# Mutating a nanobody against a Chloroflexota phosphatase-domain protein

The target is a protein from Chloroflexota annotated as containing a tyrosine-specific protein phosphatase domain. The sequence used here may be a single domain of it.

Target sequence: MVEPRATRLLLPQLPRVTTELWMGGASAALGEPLRPSDLAGAWVVDCAGDMPPAYRAAAGLWLERVFADVEEPPPTYPRLAALARSLAHCLARTGARRDGWEHPHEPPPRLYVLCAAGLNRSGLVTGRILRELGLSGEETLAVIARHRPGALNNLTFARLVCA

The site spans a helix from Pro78 to Cys90, the strand residues Trp43, Leu61 and Leu63, and loops carrying Arg65 and Asp99 to His105. The binder is a nanobody (VHH) with three binding loops, CDR1 to CDR3.

Starting design: QVKLEESGGGLVQAGRSLRLSCAASEHTESILEMGWFRQAPGKERESVAVILLHIDVTSYADSVKGRFTISRDNAKKTLYLQMNSLKPEDTAVYYCAAEGFDPNSGVSWGQGTQVTVSS

Predicted complex (target, then binder):
Amino acid sequence: MVEPRATRLLLPQLPRVTTELWMGGASAALGEPLRPSDLAGAWVVDCAGDMPPAYRAAAGLWLERVFADVEEPPPTYPRLAALARSLAHCLARTGARRDGWEHPHEPPPRLYVLCAAGLNRSGLVTGRILRELGLSGEETLAVIARHRPGALNNLTFARLVCA
Amino acid sequence: QVKLEESGGGLVQAGRSLRLSCAASEHTESILEMGWFRQAPGKERESVAVILLHIDVTSYADSVKGRFTISRDNAKKTLYLQMNSLKPEDTAVYYCAAEGFDPNSGVSWGQGTQVTVSS
Repeated sequence: MVEPRATRLLLPQLPRVTTELWMGGASAALGEPLRPSDLAGAWVVDCAGDMPPAYRAAAGLWLERVFADVEEPPPTYPRLAALARSLAHCLARTGARRDGWEHPHEPPPRLYVLCAAGLNRSGLVTGRILRELGLSGEETLAVIARHRPGALNNLTFARLVCA
Repeated sequence: QVKLEESGGGLVQAGRSLRLSCAASEHTESILEMGWFRQAPGKERESVAVILLHIDVTSYADSVKGRFTISRDNAKKTLYLQMNSLKPEDTAVYYCAAEGFDPNSGVSWGQGTQVTVSS
């Protein structure tokens, strides 16, 4: 039986981000097996809508944002980009802010960005998160490809990550 | 710059409810996070409730948890604070605030609305 799998992206260039960022998919060939218990307290972006129900029930936060893996910008891309910005903002808020606007959100211990194969849809959202955290387009593509060979082979999505 | 206008403040008896509104205009597409803050006389401004837009993650000060609810109407670009079971210690000027995606733009603040809770 094929089980969901994910890979942790190692991000030494972002030492203040304490959240583990994971990329994968419900039927991915690459990565470590993902069990429902691994999602305790975690946030999940579900880009394909194909995760078994037990995983959704186990997560601390489930963000279903389903879109197609085709060589066109997703019709919902503006919403996906805003989602990525909001997640990056939360991940980057590990320190206190001044002026009374102090870190009201606790970042999760883990964030999983999942689709089916864990290559393109999850790569687009993960890539935009990394861009918002300060990586260049080139750095972002390299980090994703190093951890998940073959990711972002959808050239339209790769261009959106670099934009 | 984002413009914020608060309304709904006033004098209210302890134990009753009040709903604050904050209308956002100009550059509202760039808003990442909004919140309600308050400042009582002689005290520093403090966070009351905040919402991270687009994922709807909320956070509340311990003193208001269970009594106050932050919410947003996306169509009207309006932020709300429902304040139930009000106490005299909730008396303060309440400010709406917004921060955009560009960290260099800083935080936009409304002018404030007075909430006074009488015994």

Numbering is sequential along each chain and follows no antibody scheme. All structures are computed, and every statement about binding is a prediction from a modelled interface, with nothing measured.

## Candidate 1: H54G and I55L

If H54G and I55L are introduced, the predicted verdict for binding is impairment. In the starting CDR2, His54 makes a backbone hydrogen bond to target Arg65 and rests on Ala82, while Ile55 sits among target Leu63, Leu83, Ser86 and Leu87. The variant cannot be placed reliably. Glycine may leave the loop too flexible, but the two effects cannot be separated. The starting design is kept.

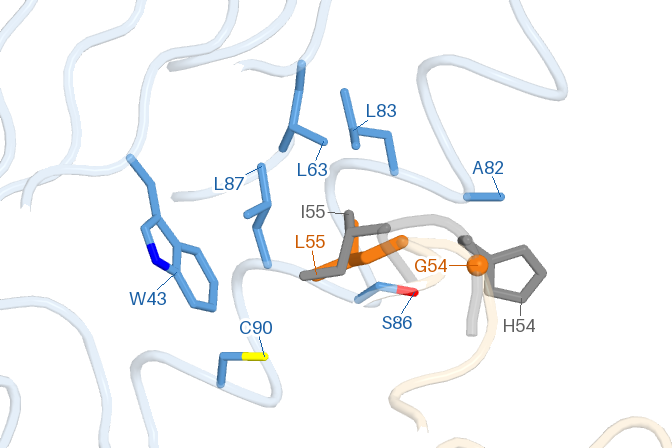
H54G and I55L, with old side chains gray, new ones orange and target residues, including Leu63, Ala82 and Leu87, blue. The close-ups each come from a single predicted structure, whose polar contacts are dashed; the discussion ignores those that don't recur across predictions.

## Candidate 2: E99R and V107P

E99R with V107P: a better binder, by prediction. In CDR3, Glu99 only grazes the target, whereas Arg99 forms a salt bridge with target Asp99 and lies against Trp101. Binder Pro107 keeps valine's contact with target Trp101 and adds Asp99. Elsewhere, binder Glu29 reaches target Pro78 and binder Ile55 reaches Trp43, while binder Leu53 loses its backbone hydrogen bond to Ser86.

A positive charge near an aspartate plausibly helps, and proline may stiffen the loop, but neither can be credited alone. Both are carried forward.

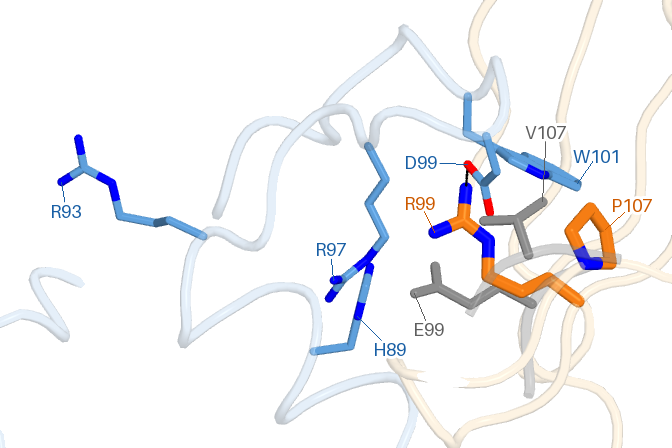
E99R and V107P near target His89, Arg93, Asp99 and Trp101.

## Candidate 3: I55L and F101Y

With I55L and F101Y, the binder's predicted hold on the target loosens. In CDR3, Tyr101 keeps phenylalanine's contact with target Arg85 and adds a hydrogen bond to Ser86. Binder Leu55 gains target Leu83 but gives up Trp43 and Leu63, and binder Glu29 leaves Pro78. The new bond may not repay the lost packing. Candidate 2 remains the best design so far.

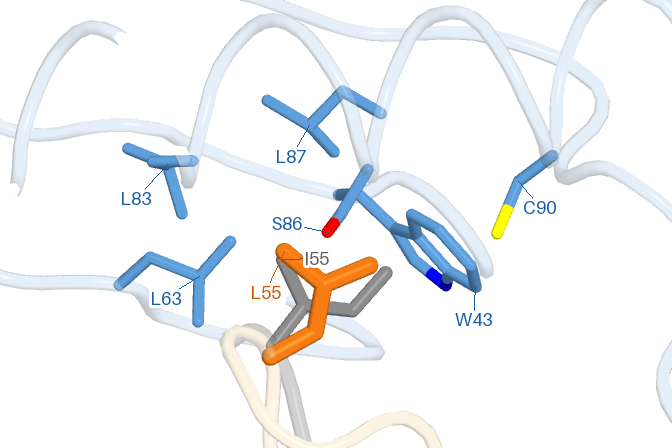
I55L among target Trp43, Leu63, Leu83 and Leu87.

## Candidate 4: H54Q and I55T

H54Q with I55T is expected to impair binding. Binder Gln54 retains the backbone bond to target Arg65 and extends its contacts from Ala82 to Leu83 and Ser86. Binder Thr55 keeps target Leu63 and Leu87 but loses Trp43 and Ser86, and binder Glu29 again leaves Pro78. A small polar side chain may suit this hydrophobic patch poorly. Neither mutation is kept.

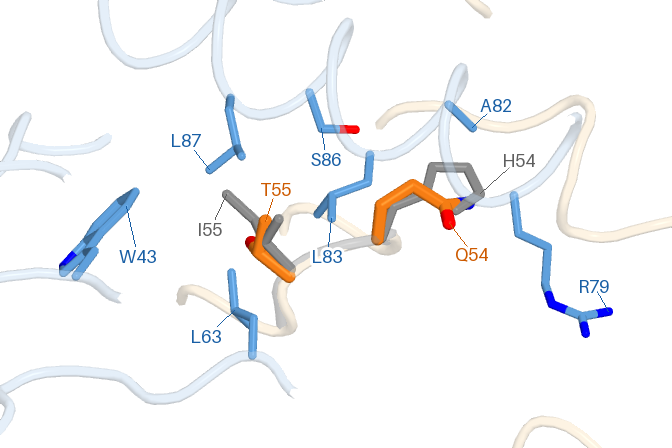
H54Q and I55T beside target Trp43, Leu63, Ala82 and Leu87.

## Candidate 5: E29L and V57I

If E29L and V57I were made, binding would be expected to improve. In CDR1, Glu29 touches target Pro78, and Leu29 adds Arg79. In CDR2, Val57 touches target Trp43, and the larger Ile57 also reaches Leu61 and Pro104. Broader nonpolar packing in two parts of the site is a likely explanation. Both mutations join the best design so far.

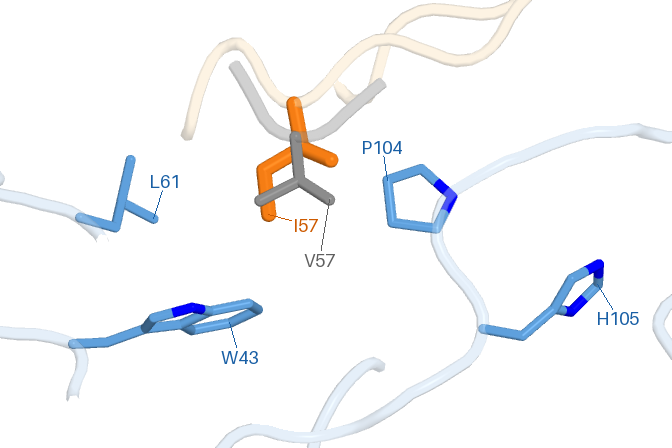
V57I with target Trp43, Leu61, Pro104 and His105.

## Candidate 6: A97N and F101Y

The A97N and F101Y variant is predicted to bind far less strongly. Beforehand, binder Ala97 lies against target Trp101 and binder Phe101 against target Arg85. No dependable pose emerges afterwards, so new contacts are unknown. Asparagine may be too bulky or polar beside the tryptophan ring. Both mutations are dropped.

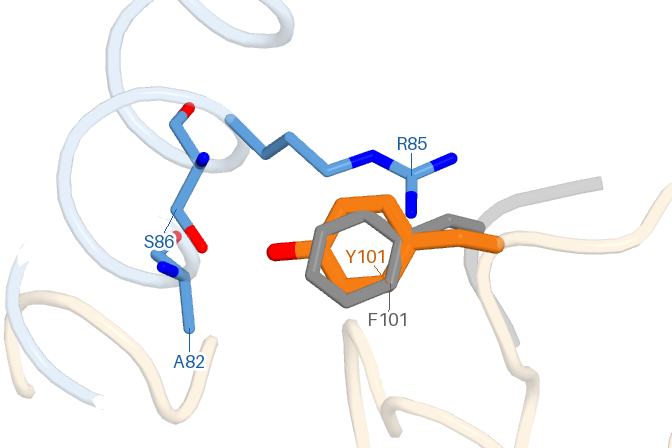
F101Y laid onto the earlier design's pose, near target Ala82, Arg85 and Ser86.

## Candidate 7: H54M and S59L

If H54M and S59L are introduced, the computed verdict is severe impairment. Binder Met54 still touches target Ala82 but lacks the backbone bond to Arg65. Also in CDR2, Ser59 hydrogen-bonds to the backbone of target His103, which leucine's side chain cannot do; it rests on Pro104 and His105 instead.

The binder shifts, gaining contacts with target Trp101 and Pro104 while its Leu29 leaves the helix. The lost bonds may have helped position it. Candidate 5 stands.

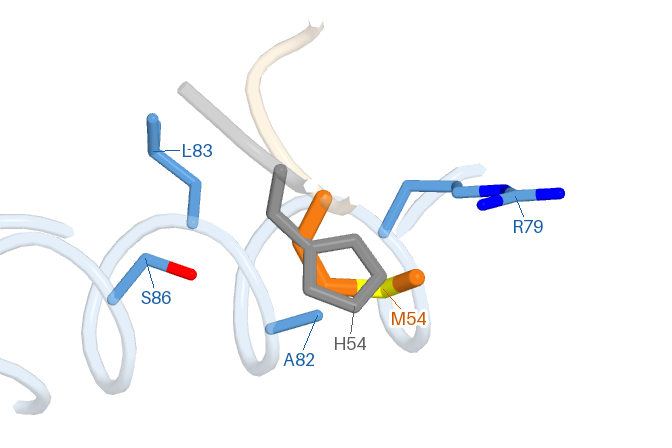
H54M beside target Arg79, Ala82, Leu83 and Ser86.

## Candidate 8: I55Y and F101E

I55Y with F101E: a much worse binder, as modelled. Binder Ile55 had fitted among target Leu63, Leu83 and Leu87, and binder Phe101 against Arg85, but the variant has no trustworthy placement. Tyrosine may crowd the leucines, and glutamate, although opposite in charge to arginine, gives up a flat packing surface. Neither is kept.

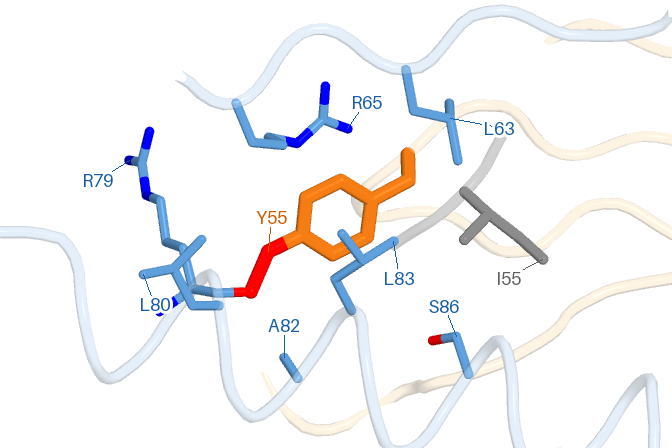
I55Y near target Leu63, Arg65, Leu83 and Ser86.

## Candidate 9: V50N, T58S, S59T and R99N

With V50N, T58S, S59T and R99N, the modelled hold loosens sharply. In the best design so far, binder Val50 and Arg99 both touch target Trp101, binder Ser59 bonds to His103, and binder Thr58 skims Pro104. The variant's pose is too uncertain to interpret. Two short, polar asparagines may cover the tryptophan poorly. All four mutations are discarded.

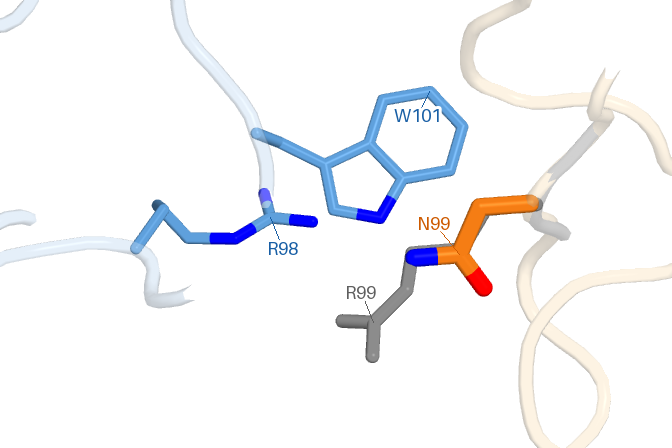
R99N laid onto the earlier design's pose, beside target Arg98 and Trp101.

## Candidate 10: L52F and A97K

L52F with A97K is predicted to impair binding. In CDR2, Leu52 hardly reaches target Cys90, whereas Phe52 meets His103. Binder Lys97 keeps alanine's contact with target Trp101 and adds a salt bridge to Asp99 and a hydrogen bond to its backbone. However, binder Arg99 and Pro107 both lose target Trp101, which may cost more than the additions return. Neither mutation is kept.

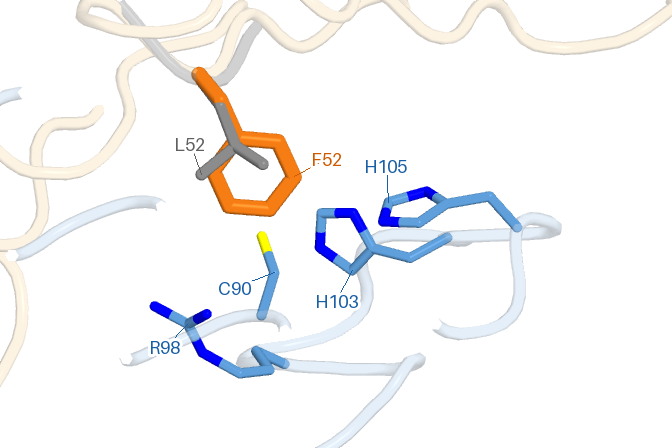
L52F with target Cys90, Arg98, His103 and His105.

## Candidate 11: I55L, D56G, S59Y and S105V

If I55L, D56G, S59Y and S105V were made, predicted binding would improve. Binder Tyr59 trades serine's hydrogen bond for packing against both target His103 and His105, rings that suit an aromatic partner. Binder Leu55 keeps target Leu83 and Leu87 and exchanges Leu63 for Ser86. Binder positions 56 and 105 make no lasting contact before or after.

Tyr59 is a plausible contributor, although indirect effects are possible. I55L also appears in two unfavorable candidates, so its own effect is unresolved. All four mutations enter the best design so far.

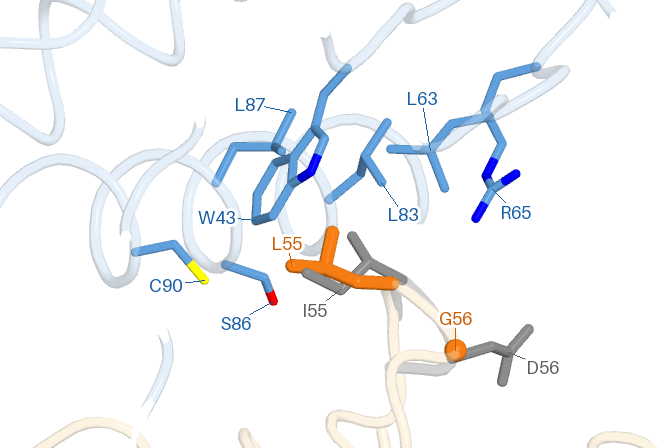
I55L and D56G near target Leu63, Leu83, Ser86 and Leu87.

## Candidate 12: E33Q, L55F, Y59W and R99I

The variant with E33Q, L55F, Y59W and R99I is computed to bind far less strongly. In CDR1, Glu33 had touched target Trp101 and hydrogen-bonded to His103, while the other three positions engaged the same loop or the helix.

The binder now lands on a different surface. Its Gln33 bonds to the backbone of target Gly150, its Phe55 meets Leu141, Leu155, Ala158 and Arg159, its Trp59 meets Arg146, and its Ile99 meets Pro149. The move suggests a spoiled fit at the original site. Candidate 11 stands.

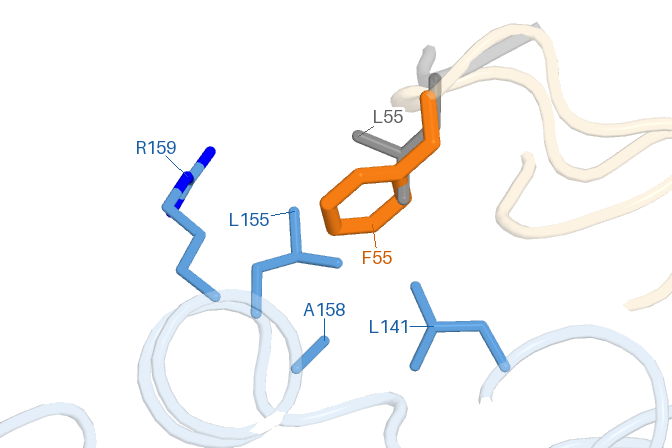
L55F, with the old binder laid onto the new pose, near target Leu141, Leu155, Ala158 and Arg159.

## Candidate 13: S30R and N104G

If S30R and N104G are introduced, the predicted verdict is essentially no change. Binder positions 30 in CDR1 and 104 in CDR3 have no persistent contact with the target in either form, which probably explains their tolerance. The mutations are not carried forward.

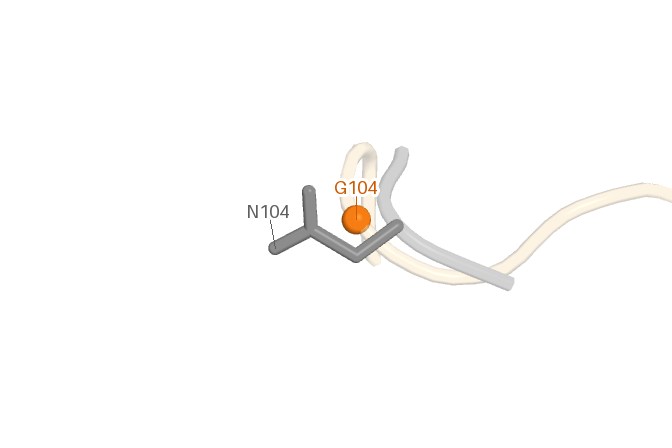
N104G, with no target residue close enough to draw.

## Candidate 14: L29I, A97G, R99S and F101L

L29I, A97G, R99S and F101L: a far worse binder, by prediction. Binder Ile29 loses target Pro78 and Arg79 and only brushes Arg85, and binder Gly97 nearly loses Trp101. Binder Ser99 keeps target Trp101 and adds a hydrogen bond to target Arg97, while binder Leu101 keeps Arg85 but swaps Ser86 for His89.

The pose shifts, bringing binder Val50 onto target Pro104 and binder Trp109 onto Trp101, and taking binder Tyr59 off His103. The smaller CDR3 side chains may seat the loop less well. None is kept.

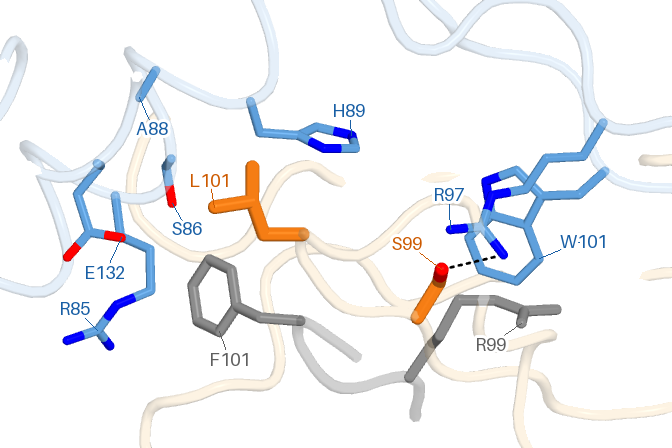
R99S and F101L near target Arg85, His89, Arg97 and Trp101.

## Candidate 15: L32Y and R99Y

With L32Y and R99Y, the expected hold loosens greatly. In CDR1, Leu32 sits against target Ser86 and His89, which Tyr32 scarcely contacts. Binder Tyr99 retains arginine's contact with target Trp101, but the pose moves. A tyrosine at position 32 may be too large to fit against the helix. Both are dropped.

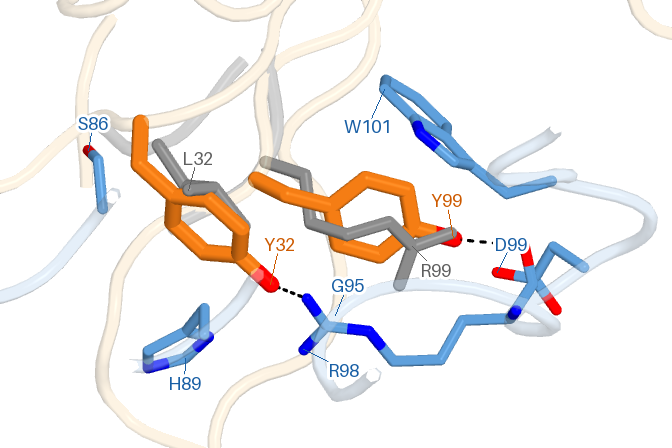
L32Y and R99Y with target Ser86, His89, Asp99 and Trp101.

## Candidate 16: H54A, I57V, Y59S and F101Y

Together, H54A, I57V, Y59S and F101Y are expected to impair binding severely. Binder Ala54 keeps the backbone bond to target Arg65 but loses Ala82. Binder Val57 trades target Trp43 for His105, and binder Ser59 touches Pro104 in place of the two histidines.

Binder Tyr101 bonds to the backbone of target Ala82 but loses Ser86, and binder Glu33 loses its bond to His103. Shrinking three CDR2 side chains probably removes useful packing. None is kept.

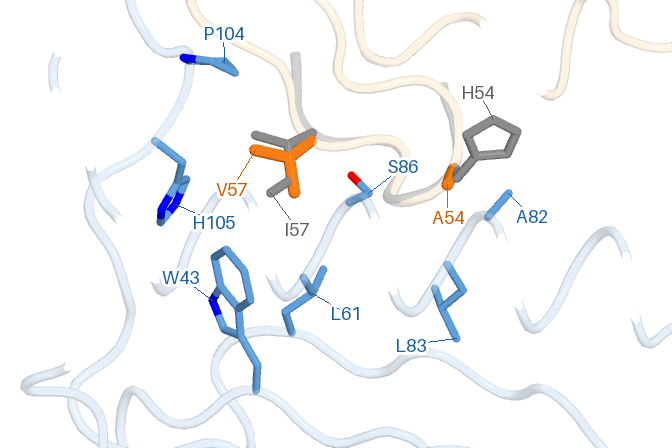
H54A and I57V near target Trp43, Leu61, Ala82 and His105.

## Candidate 17: Y59F and F101W

If Y59F and F101W were made, modelled binding would be compromised. Binder Phe59 keeps target His103 and His105 and adds Pro104. The binder's new Trp101 keeps target Arg85 and Ser86 and adds Ala82. These contacts do not explain the decline. Neither mutation is kept.

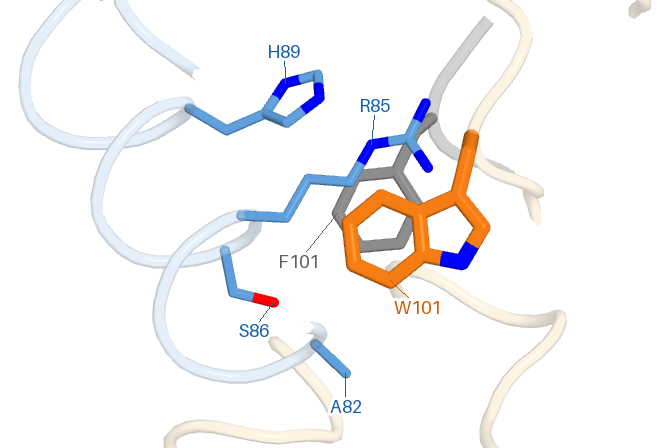
F101W beside target Ala82, Arg85, Ser86 and His89.

## The resulting design

Candidate 11 is the best overall, with a confidently modelled interface and far better predicted binding than the start. It carries E29L, I55L, D56G, V57I, S59Y, E99R, S105V and V107P.

Final sequence: QVKLEESGGGLVQAGRSLRLSCAASEHTLSILEMGWFRQAPGKERESVAVILLHLGITYYADSVKGRFTISRDNAKKTLYLQMNSLKPEDTAVYYCAARGFDPNVGPSWGQGTQVTVSS

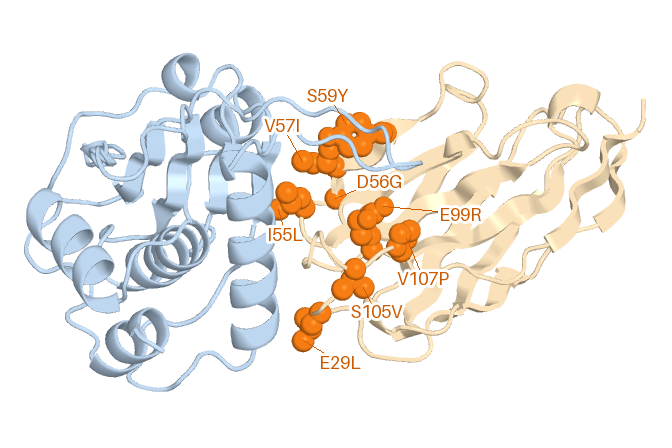
The final complex, with the target pale blue, the binder pale orange and side chains that differ from the start as orange spheres.

## What this target wants

Every candidate combines mutations, so preferences at single positions are inferences. Around target Trp101, the predictions favor a close enclosure of binder Glu33, framework Phe37, Val50, a small Ala97, a long Arg99 and Pro107. At target His103 and His105 they favor binder Tyr59, with binder Glu33 hydrogen-bonding to His103.

Across the helix and strands, they favor medium-sized aliphatic side chains: binder Leu29 on target Pro78 and Arg79, Leu32 on Ser86 and His89, leucine or isoleucine at 55 on Leu83 and Leu87, and Ile57 on Trp43 and Leu61. Binder His54, at target Arg65 and Ala82, and binder Phe101, at Arg85 and Ser86, are best retained, since every candidate replacing either fares worse.

The predictions disfavor combinations that put aromatic rings at binder positions 32 or 55, replace Ala97 or Arg99, or shrink the contacting side chains of CDR2. They also give little reason to pursue a new hydrogen bond or salt bridge at the expense of existing packing.